The target is a lysine-specific metallo-endopeptidase domain-containing protein.

Target sequence: MRWARQRAIWIAKNIPSADVYFRNITAGSRSLTALLADSNIWVNFHATLNDFGVTPGAAGFATECAIGPSAFRIGRWTVLATLIHELAHCNGAPGGASTAAEDALPHCGLGTLTEFRTGVDDPHSPYTPGLSG

Starting binder: SEEEEEEAFRLSRSIFELLRVIRRRFGEGETLEEALRFLRSEVESSYSEYARKHLAEFEAVVRSIYERYQ

Structure prediction before any mutation:
């Protein structure tokens, strides 16, 4: 969780399309930067969740979300992508058939394999070989 | 471990794109059974051995999408 939050902060700072997308999810939505700085938004671990993550409640804004163990079993990049997906829901992205929360990922540089290989996520772009956990 | 990290990264990116497609197809009326068939076919034909070992977890995610929005 700590690594994923720190990487999301880096994304918000260094990939301007992330804040632009998050500000435009719906009326009243905030930037990714603002969401990550908001101490009233809780990101919890949900030990029995059968999904990568969840944001409880009806459509609209929320202040609590959770990430499940399956994201952690796959790896830290799945935890990061899940965090960004759930923050989009906290920021007003609808669930269900809507792709609005998934669409946040390419705007955060977490898109196709080509983006990984070109180092979009790397603070030293291009991609720095030998990333360690 | 660099190989494992790269495989985990690739899986993260590709599975969320696949889930994006599945959400669109759910909105177009696709059944859970059809969605699971699509998921299994894509993971087994287009994904690495690392991805295939997590297939049950991906199936649970797809089931969760359908259960939450019935």

All structures and effects on binding here are computed predictions, not measurements.

The first mutant, R13F with A60N, is predicted to bind about as well as the starting design, our initial reference. Binder R13 in helix 1 trades a salt bridge with target E115 for phenylalanine packing against L110 and G111, while position 60 in helix 3 still touches target N50. The new packing may offset the lost charge pair. Neither edit is kept.

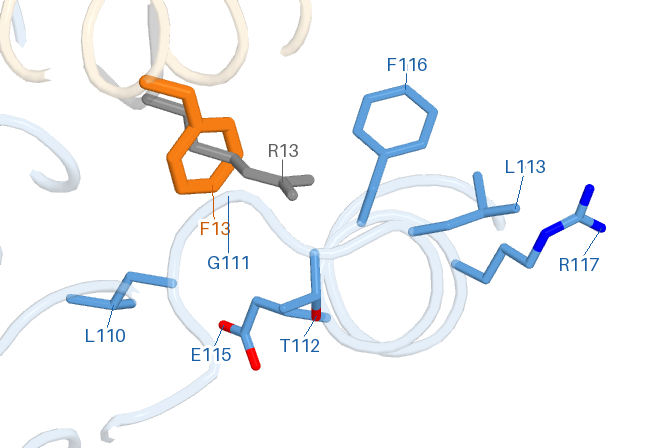
R13F near target L110, G111 and E115, with the old side chain gray, the new one orange and target residues blue. These views use one predicted model apiece and draw its polar contacts as dashes; the text follows the consensus of the predictions, so the two can differ.

With E5W, R24L, V61Y and Y69T, predicted binding is far weaker. In the reference, binder E5 pairs with target R76 and hydrogen-bonds to W77, V61 rests on target D51 and F52, and Y69 lies against target G95 and G96. Binder R24 is peripheral. The mutant cannot be placed reliably, so the loss can't be traced to one edit.

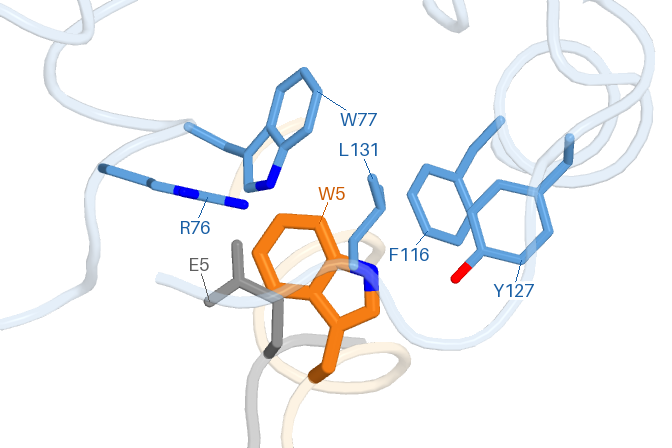
E5W near target R76 and W77, with the mutant overlaid on the reference pose.

The combination of E2G, E5Q, A8K and R23L is also predicted to bind far more weakly. Its placement is uncertain, but it removes the charges behind the binder's salt bridges from E5 to target R76 and from R23 to target E102. That is a plausible cost, though the other edits may contribute.

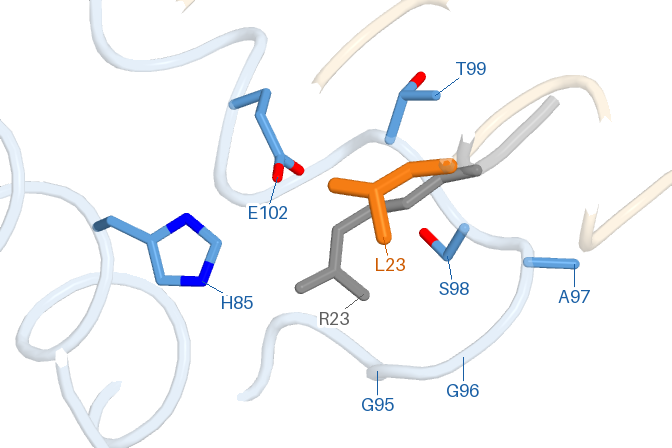
R23L near target G96, A97 and E102, overlaid on the reference pose.

A8N, R13L, G27V and H54Q together give weaker predicted binding. Binder A8 and G27 only graze the target in the reference, whereas R13 pairs with target E115 and H54 leans on target I74. There is no trustworthy pose to show what the replacements do.

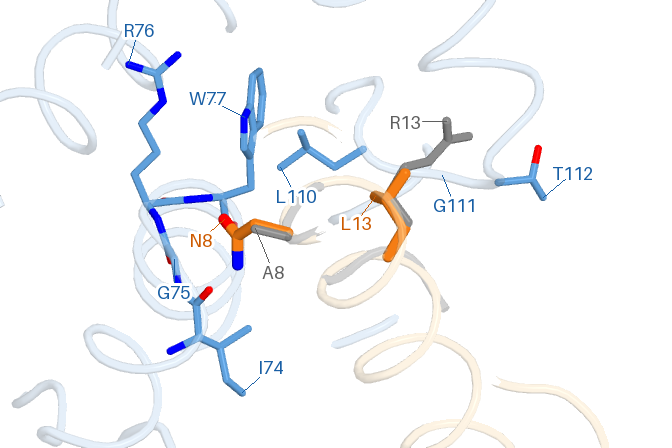
R13L and A8N near target I74, W77 and G111, overlaid on the reference pose.

G27L alone is predicted to bind more weakly. The binder's glycine sits at the edge of the interface by target A97. There may be little room for a side chain, but the mutant's pose is too uncertain to confirm that.

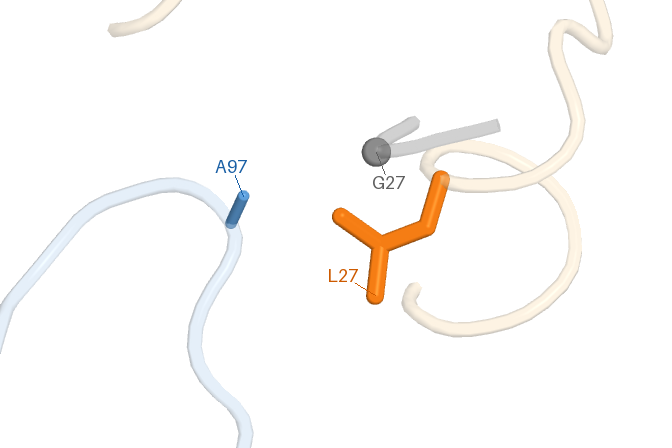
G27L beside target A97.

For Y69H, predicted binding is weaker. The tyrosine in the binder's tail lies against target G95 and G96, and a smaller, more polar ring may cover that backbone less well. No dependable placement emerges for the histidine.

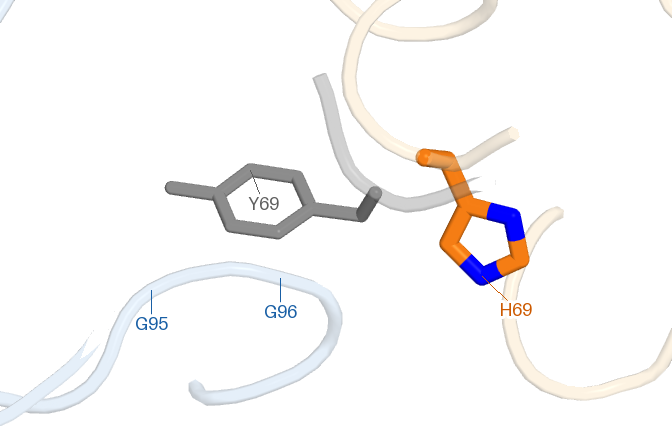
Y69H beside target G95 and G96.

Q70N is predicted to bind far more tightly. The binder's terminal glutamine has no stable contact, but asparagine hydrogen-bonds to target D51, E86, H89 and the G53 backbone, and its own backbone bonds to that of target G96. The shorter amide apparently lets the tail settle into this polar site, even though binder R68 loses its salt bridge to target D51 and binder Y69 loses its packing. This mutant becomes the reference.

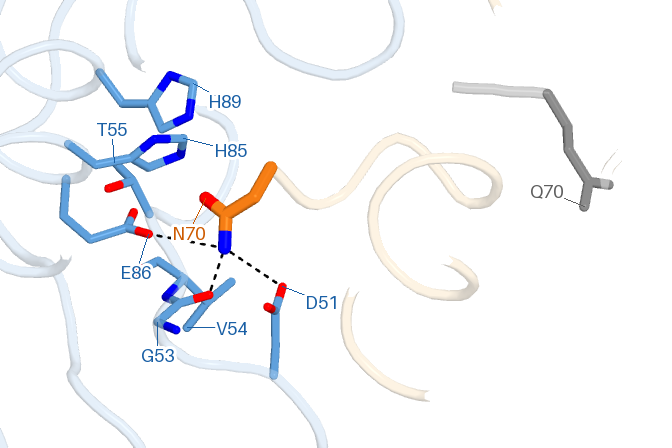
Q70N among target D51, G53, E86 and H89, with the old binder overlaid on the new pose.

Pairing E5Y with N70S makes predicted binding far weaker. Binder Y5 hydrogen-bonds to target R76 and W77 and touches Y127, but cannot form the salt bridge. Binder S70 holds none of the asparagine's bonds, the pose shifts, and R68 and Y69 return to their earlier contacts. Losing the tail anchor probably matters, although the edits aren't separated.

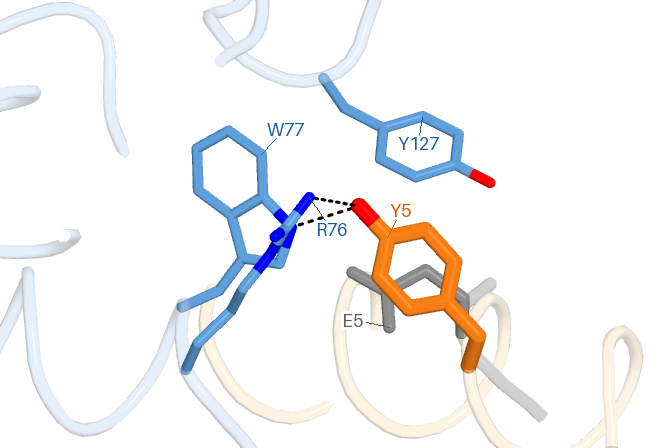
E5Y beside target R76, W77 and Y127.

The S12T mutant is predicted to bind more weakly. Like serine, threonine sits against target W77 and T78, but it exchanges a hydrogen bond to the W77 backbone for one to the T78 side chain. Binder L11 and R23 also lose packing, suggesting that the extra methyl nudges helix 1.

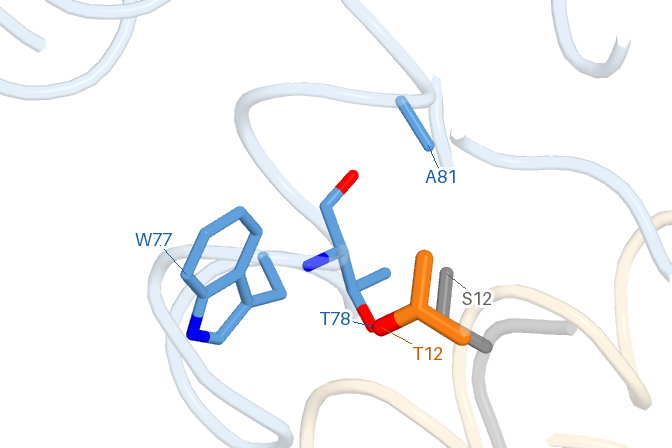
S12T beside target W77, T78 and A81.

With E6R alone, predicted binding is far weaker. Binder E6, early in helix 1, has no lasting contact with the target, and the mutant cannot be positioned with any certainty. The contacts don't explain the cost of this charge reversal.

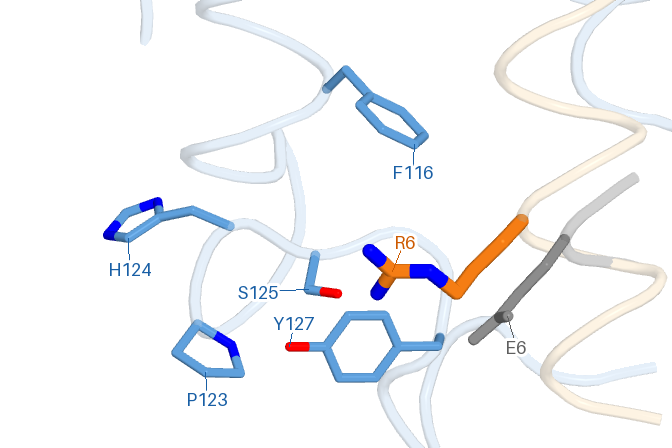
E6R near target F116, P123 and Y127.

The mutant carrying L11V, R13K, E17F and G27Y is predicted to bind more weakly. Binder K13 gains salt bridges to target E115 and D121, F17 reaches target F116, and Y27 covers target G96 and A97. However, the shorter V11 loses target I74, the pose shifts, and binder R23 loses some packing. New contacts need not add up to a better interface.

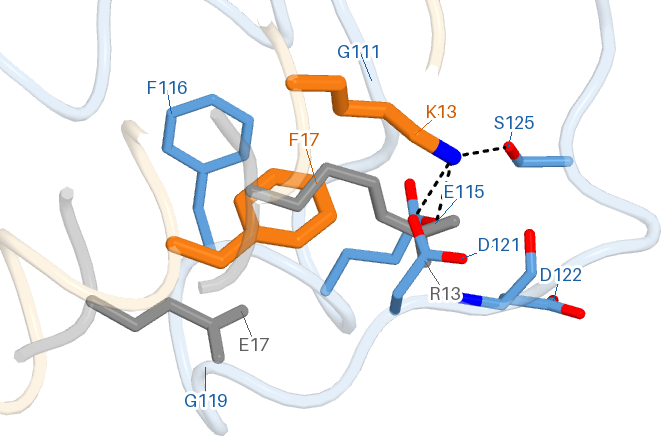
R13K and E17F near target E115, F116, D121 and S125.

E57L with V61A gives weaker predicted binding. In helix 3, leucine gives up the salt bridge to target R73 and adds packing on I74, while alanine still reaches target F52 but no longer D51. Binder N70 also loses its hydrogen bond to target D51, and binder F16 comes off target F52. The smaller side chain at 61 may leave that target loop less well supported.

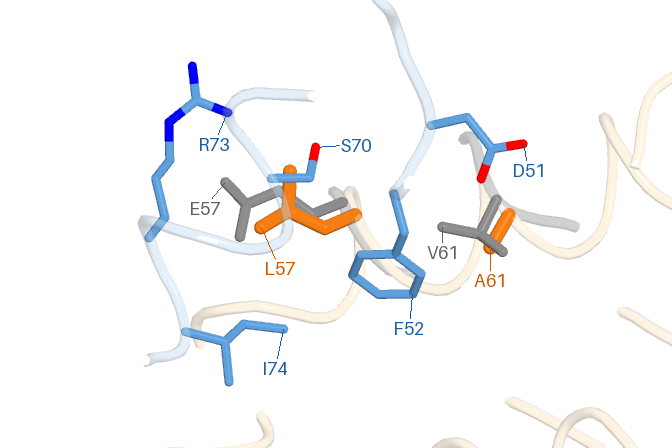
E57L and V61A near target D51, F52, R73 and I74.

Combining E5D, E6R, A8D and Y69G makes predicted binding far stronger. Binder D5 keeps the salt bridge to target R76 and adds a hydrogen bond to Y127. Where alanine only brushed the surface, binder D8 bonds to the backbone of target R76, W77 and T78 and to the T78 side chain. These residues begin a helix, whose exposed amide groups are natural partners for a carboxylate. Binder R6 pairs with target D121, and G69 makes a backbone hydrogen bond with target G96. No single edit can take the credit, and the contrast with E6R alone suggests that context matters. All four edits go into the new reference.

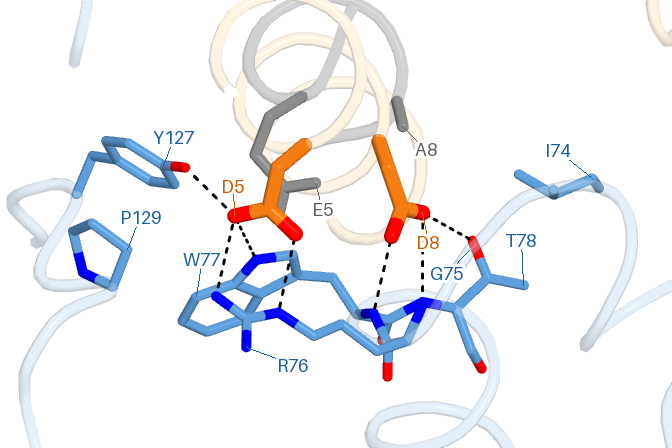
A8D and E5D near target R76, W77, T78 and Y127.

Repeating S12T on this reference leaves predicted binding about the same. Threonine keeps the packing on target W77 and T78 and adds hydrogen bonds to T78, while binder F16 loses touch with target T82. Here the serine already lacks its bond to the target W77 backbone, so there may be less to lose than before. Serine stays.

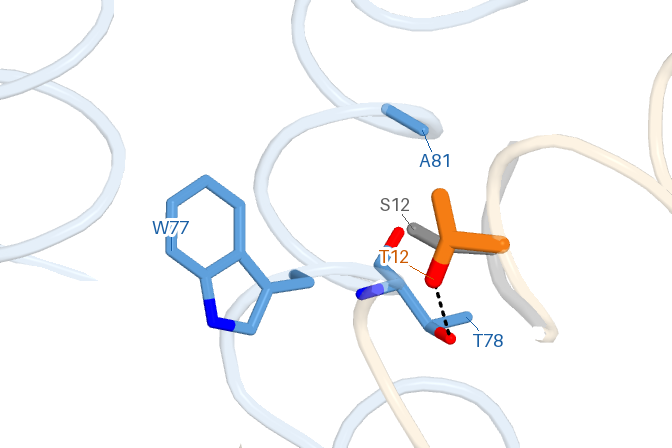
S12T beside target W77, T78 and A81.

The S14A, E17L, R20Y and E42L mutant is predicted to bind more weakly. Binder L17 and Y20 both pack against target F116, but the salt bridges from R20 to target D103 and from E42 to target R117 disappear, as do the bonds from S14 to the target backbone. Binder D8 also loses part of its network. The added hydrophobic contact apparently doesn't repay these polar losses.

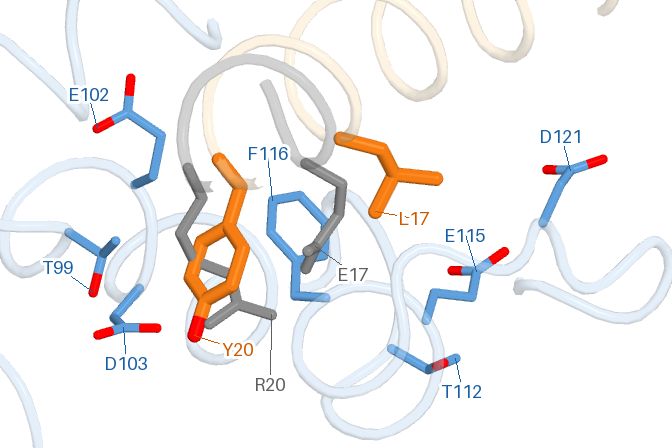
R20Y and E17L near target E102, D103, E115 and F116.

F26W, Y50H, A51L and E57L together make little difference to predicted binding. Binder W26 covers target G96 and A97 as phenylalanine did. In helix 3, H50 loses the bond to the target I74 backbone, L51 leaves target F116, and L57 swaps its salt bridge for packing on target F52 and I74. Gains and losses may cancel, and the reference is unchanged.

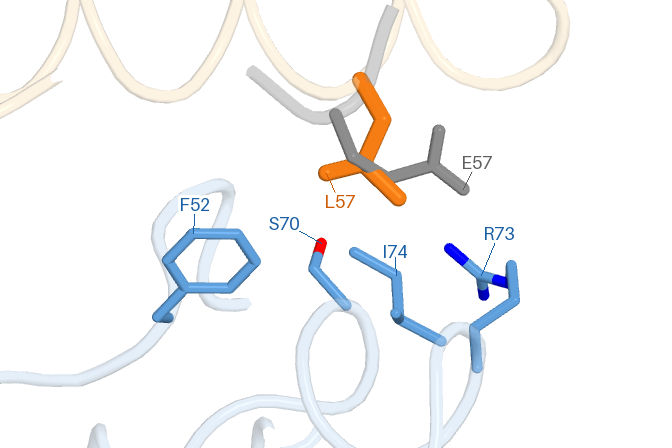
E57L near target F52, S70, R73 and I74.

E57L by itself is predicted to bind about as tightly as the reference. Leucine stays against target S70 and reaches I74, which seems to compensate for the missing salt bridge to R73. This points toward V61A as the liability in the earlier pair, though the background differs. The edit is not kept.

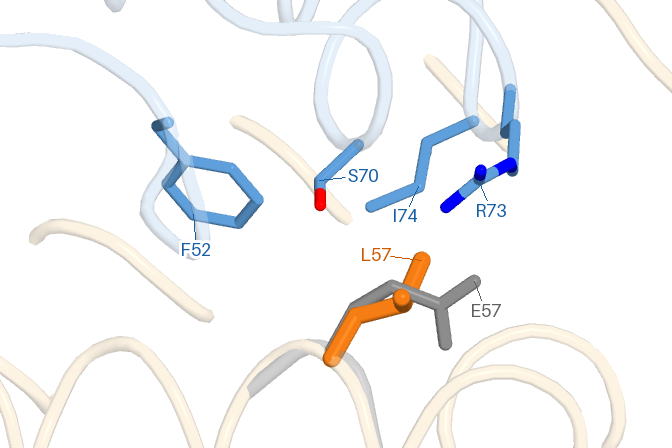
E57L beside target S70, R73 and I74.

With E17A and E42R, predicted binding is stronger. Binder position 17 moves from target T112 and L113 onto F116, and R42 in helix 2 trades the salt bridge with target R117 for a hydrogen bond to the G119 backbone. Binder F16 also gains target F116, while binder S14, L18 and Y47 lose it. Removing two negative charges may suit a region bearing target E115 and D121, but neither edit is tested alone. This mutant becomes the reference.

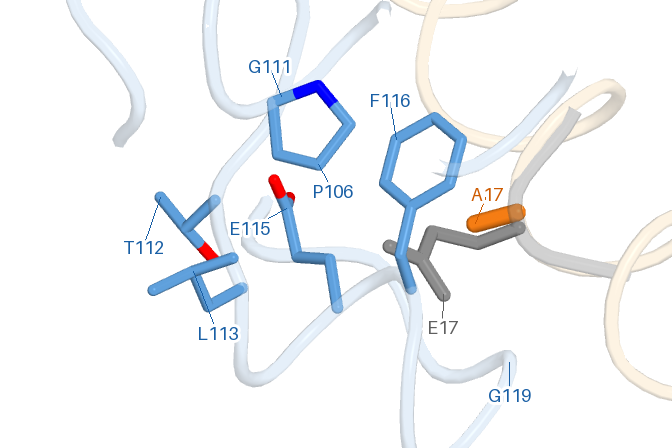
E17A near target T112, L113, E115 and F116.

R20F with E57G is predicted to bind far more weakly. Binder F20 still packs on target T99, E102 and F116 but cannot pair with D103, and binder G57 loses target S70 and R73 altogether. Since leucine is tolerated at 57, that salt bridge is unlikely to be the whole story. The lost charge at 20, the lost packing at 57 and glycine's tendency to loosen a helix could all contribute.

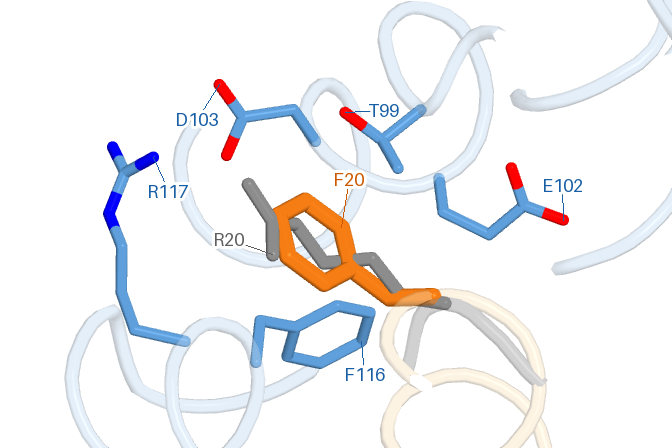
R20F near target T99, E102, D103 and F116.

The best design overall carries E5D, E6R, A8D, E17A, E42R, Y69G and Q70N, and is predicted to bind far more tightly than the starting binder.

Final binder: SEEEDREDFRLSRSIFALLRVIRRRFGEGETLEEALRFLRSRVESSYSEYARKHLAEFEAVVRSIYERGN

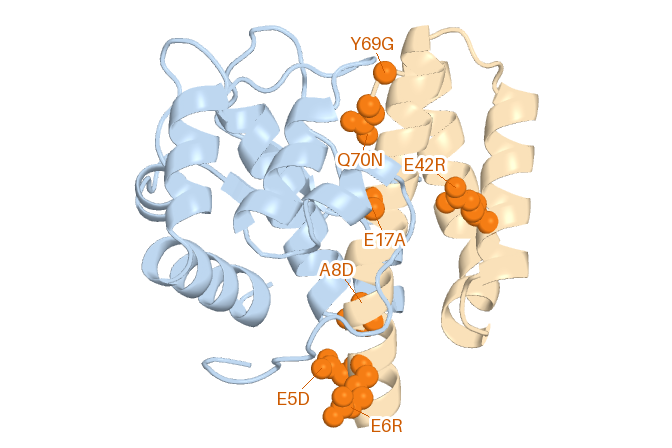
The final complex, with the target pale blue, the binder pale orange and the side chains that differ from the start as orange spheres.

Against this target, the predictions favor a helix 1 with acidic anchors at its start, aromatics in the middle and arginines further along. Binder D5 and D8 engage target R76 to T78, F9 lies on target W77, and F16 fills the patch around target F52, A81 and L105. Binder R13, R20 and R23 meet target E115, D103 and E102, respectively. Small residues suit binder positions 12 and 27, and alanine at 17 is favored together with arginine at 42.

In helix 3, the favored design keeps hydrophobic F58 and V61 against target F52, while position 57 accepts glutamate or leucine. In the tail, asparagine at 70 is the clearest single gain, bonding to target D51 and the G53 backbone. Binder R6 and G69 are supported only in the company of D5 and D8. The predictions argue against bulk at 27 and, on the evidence of combined edits, against shrinking V61, replacing N70, putting glycine at 57, or trading the charges at 5, 20 and 23 for neutral side chains.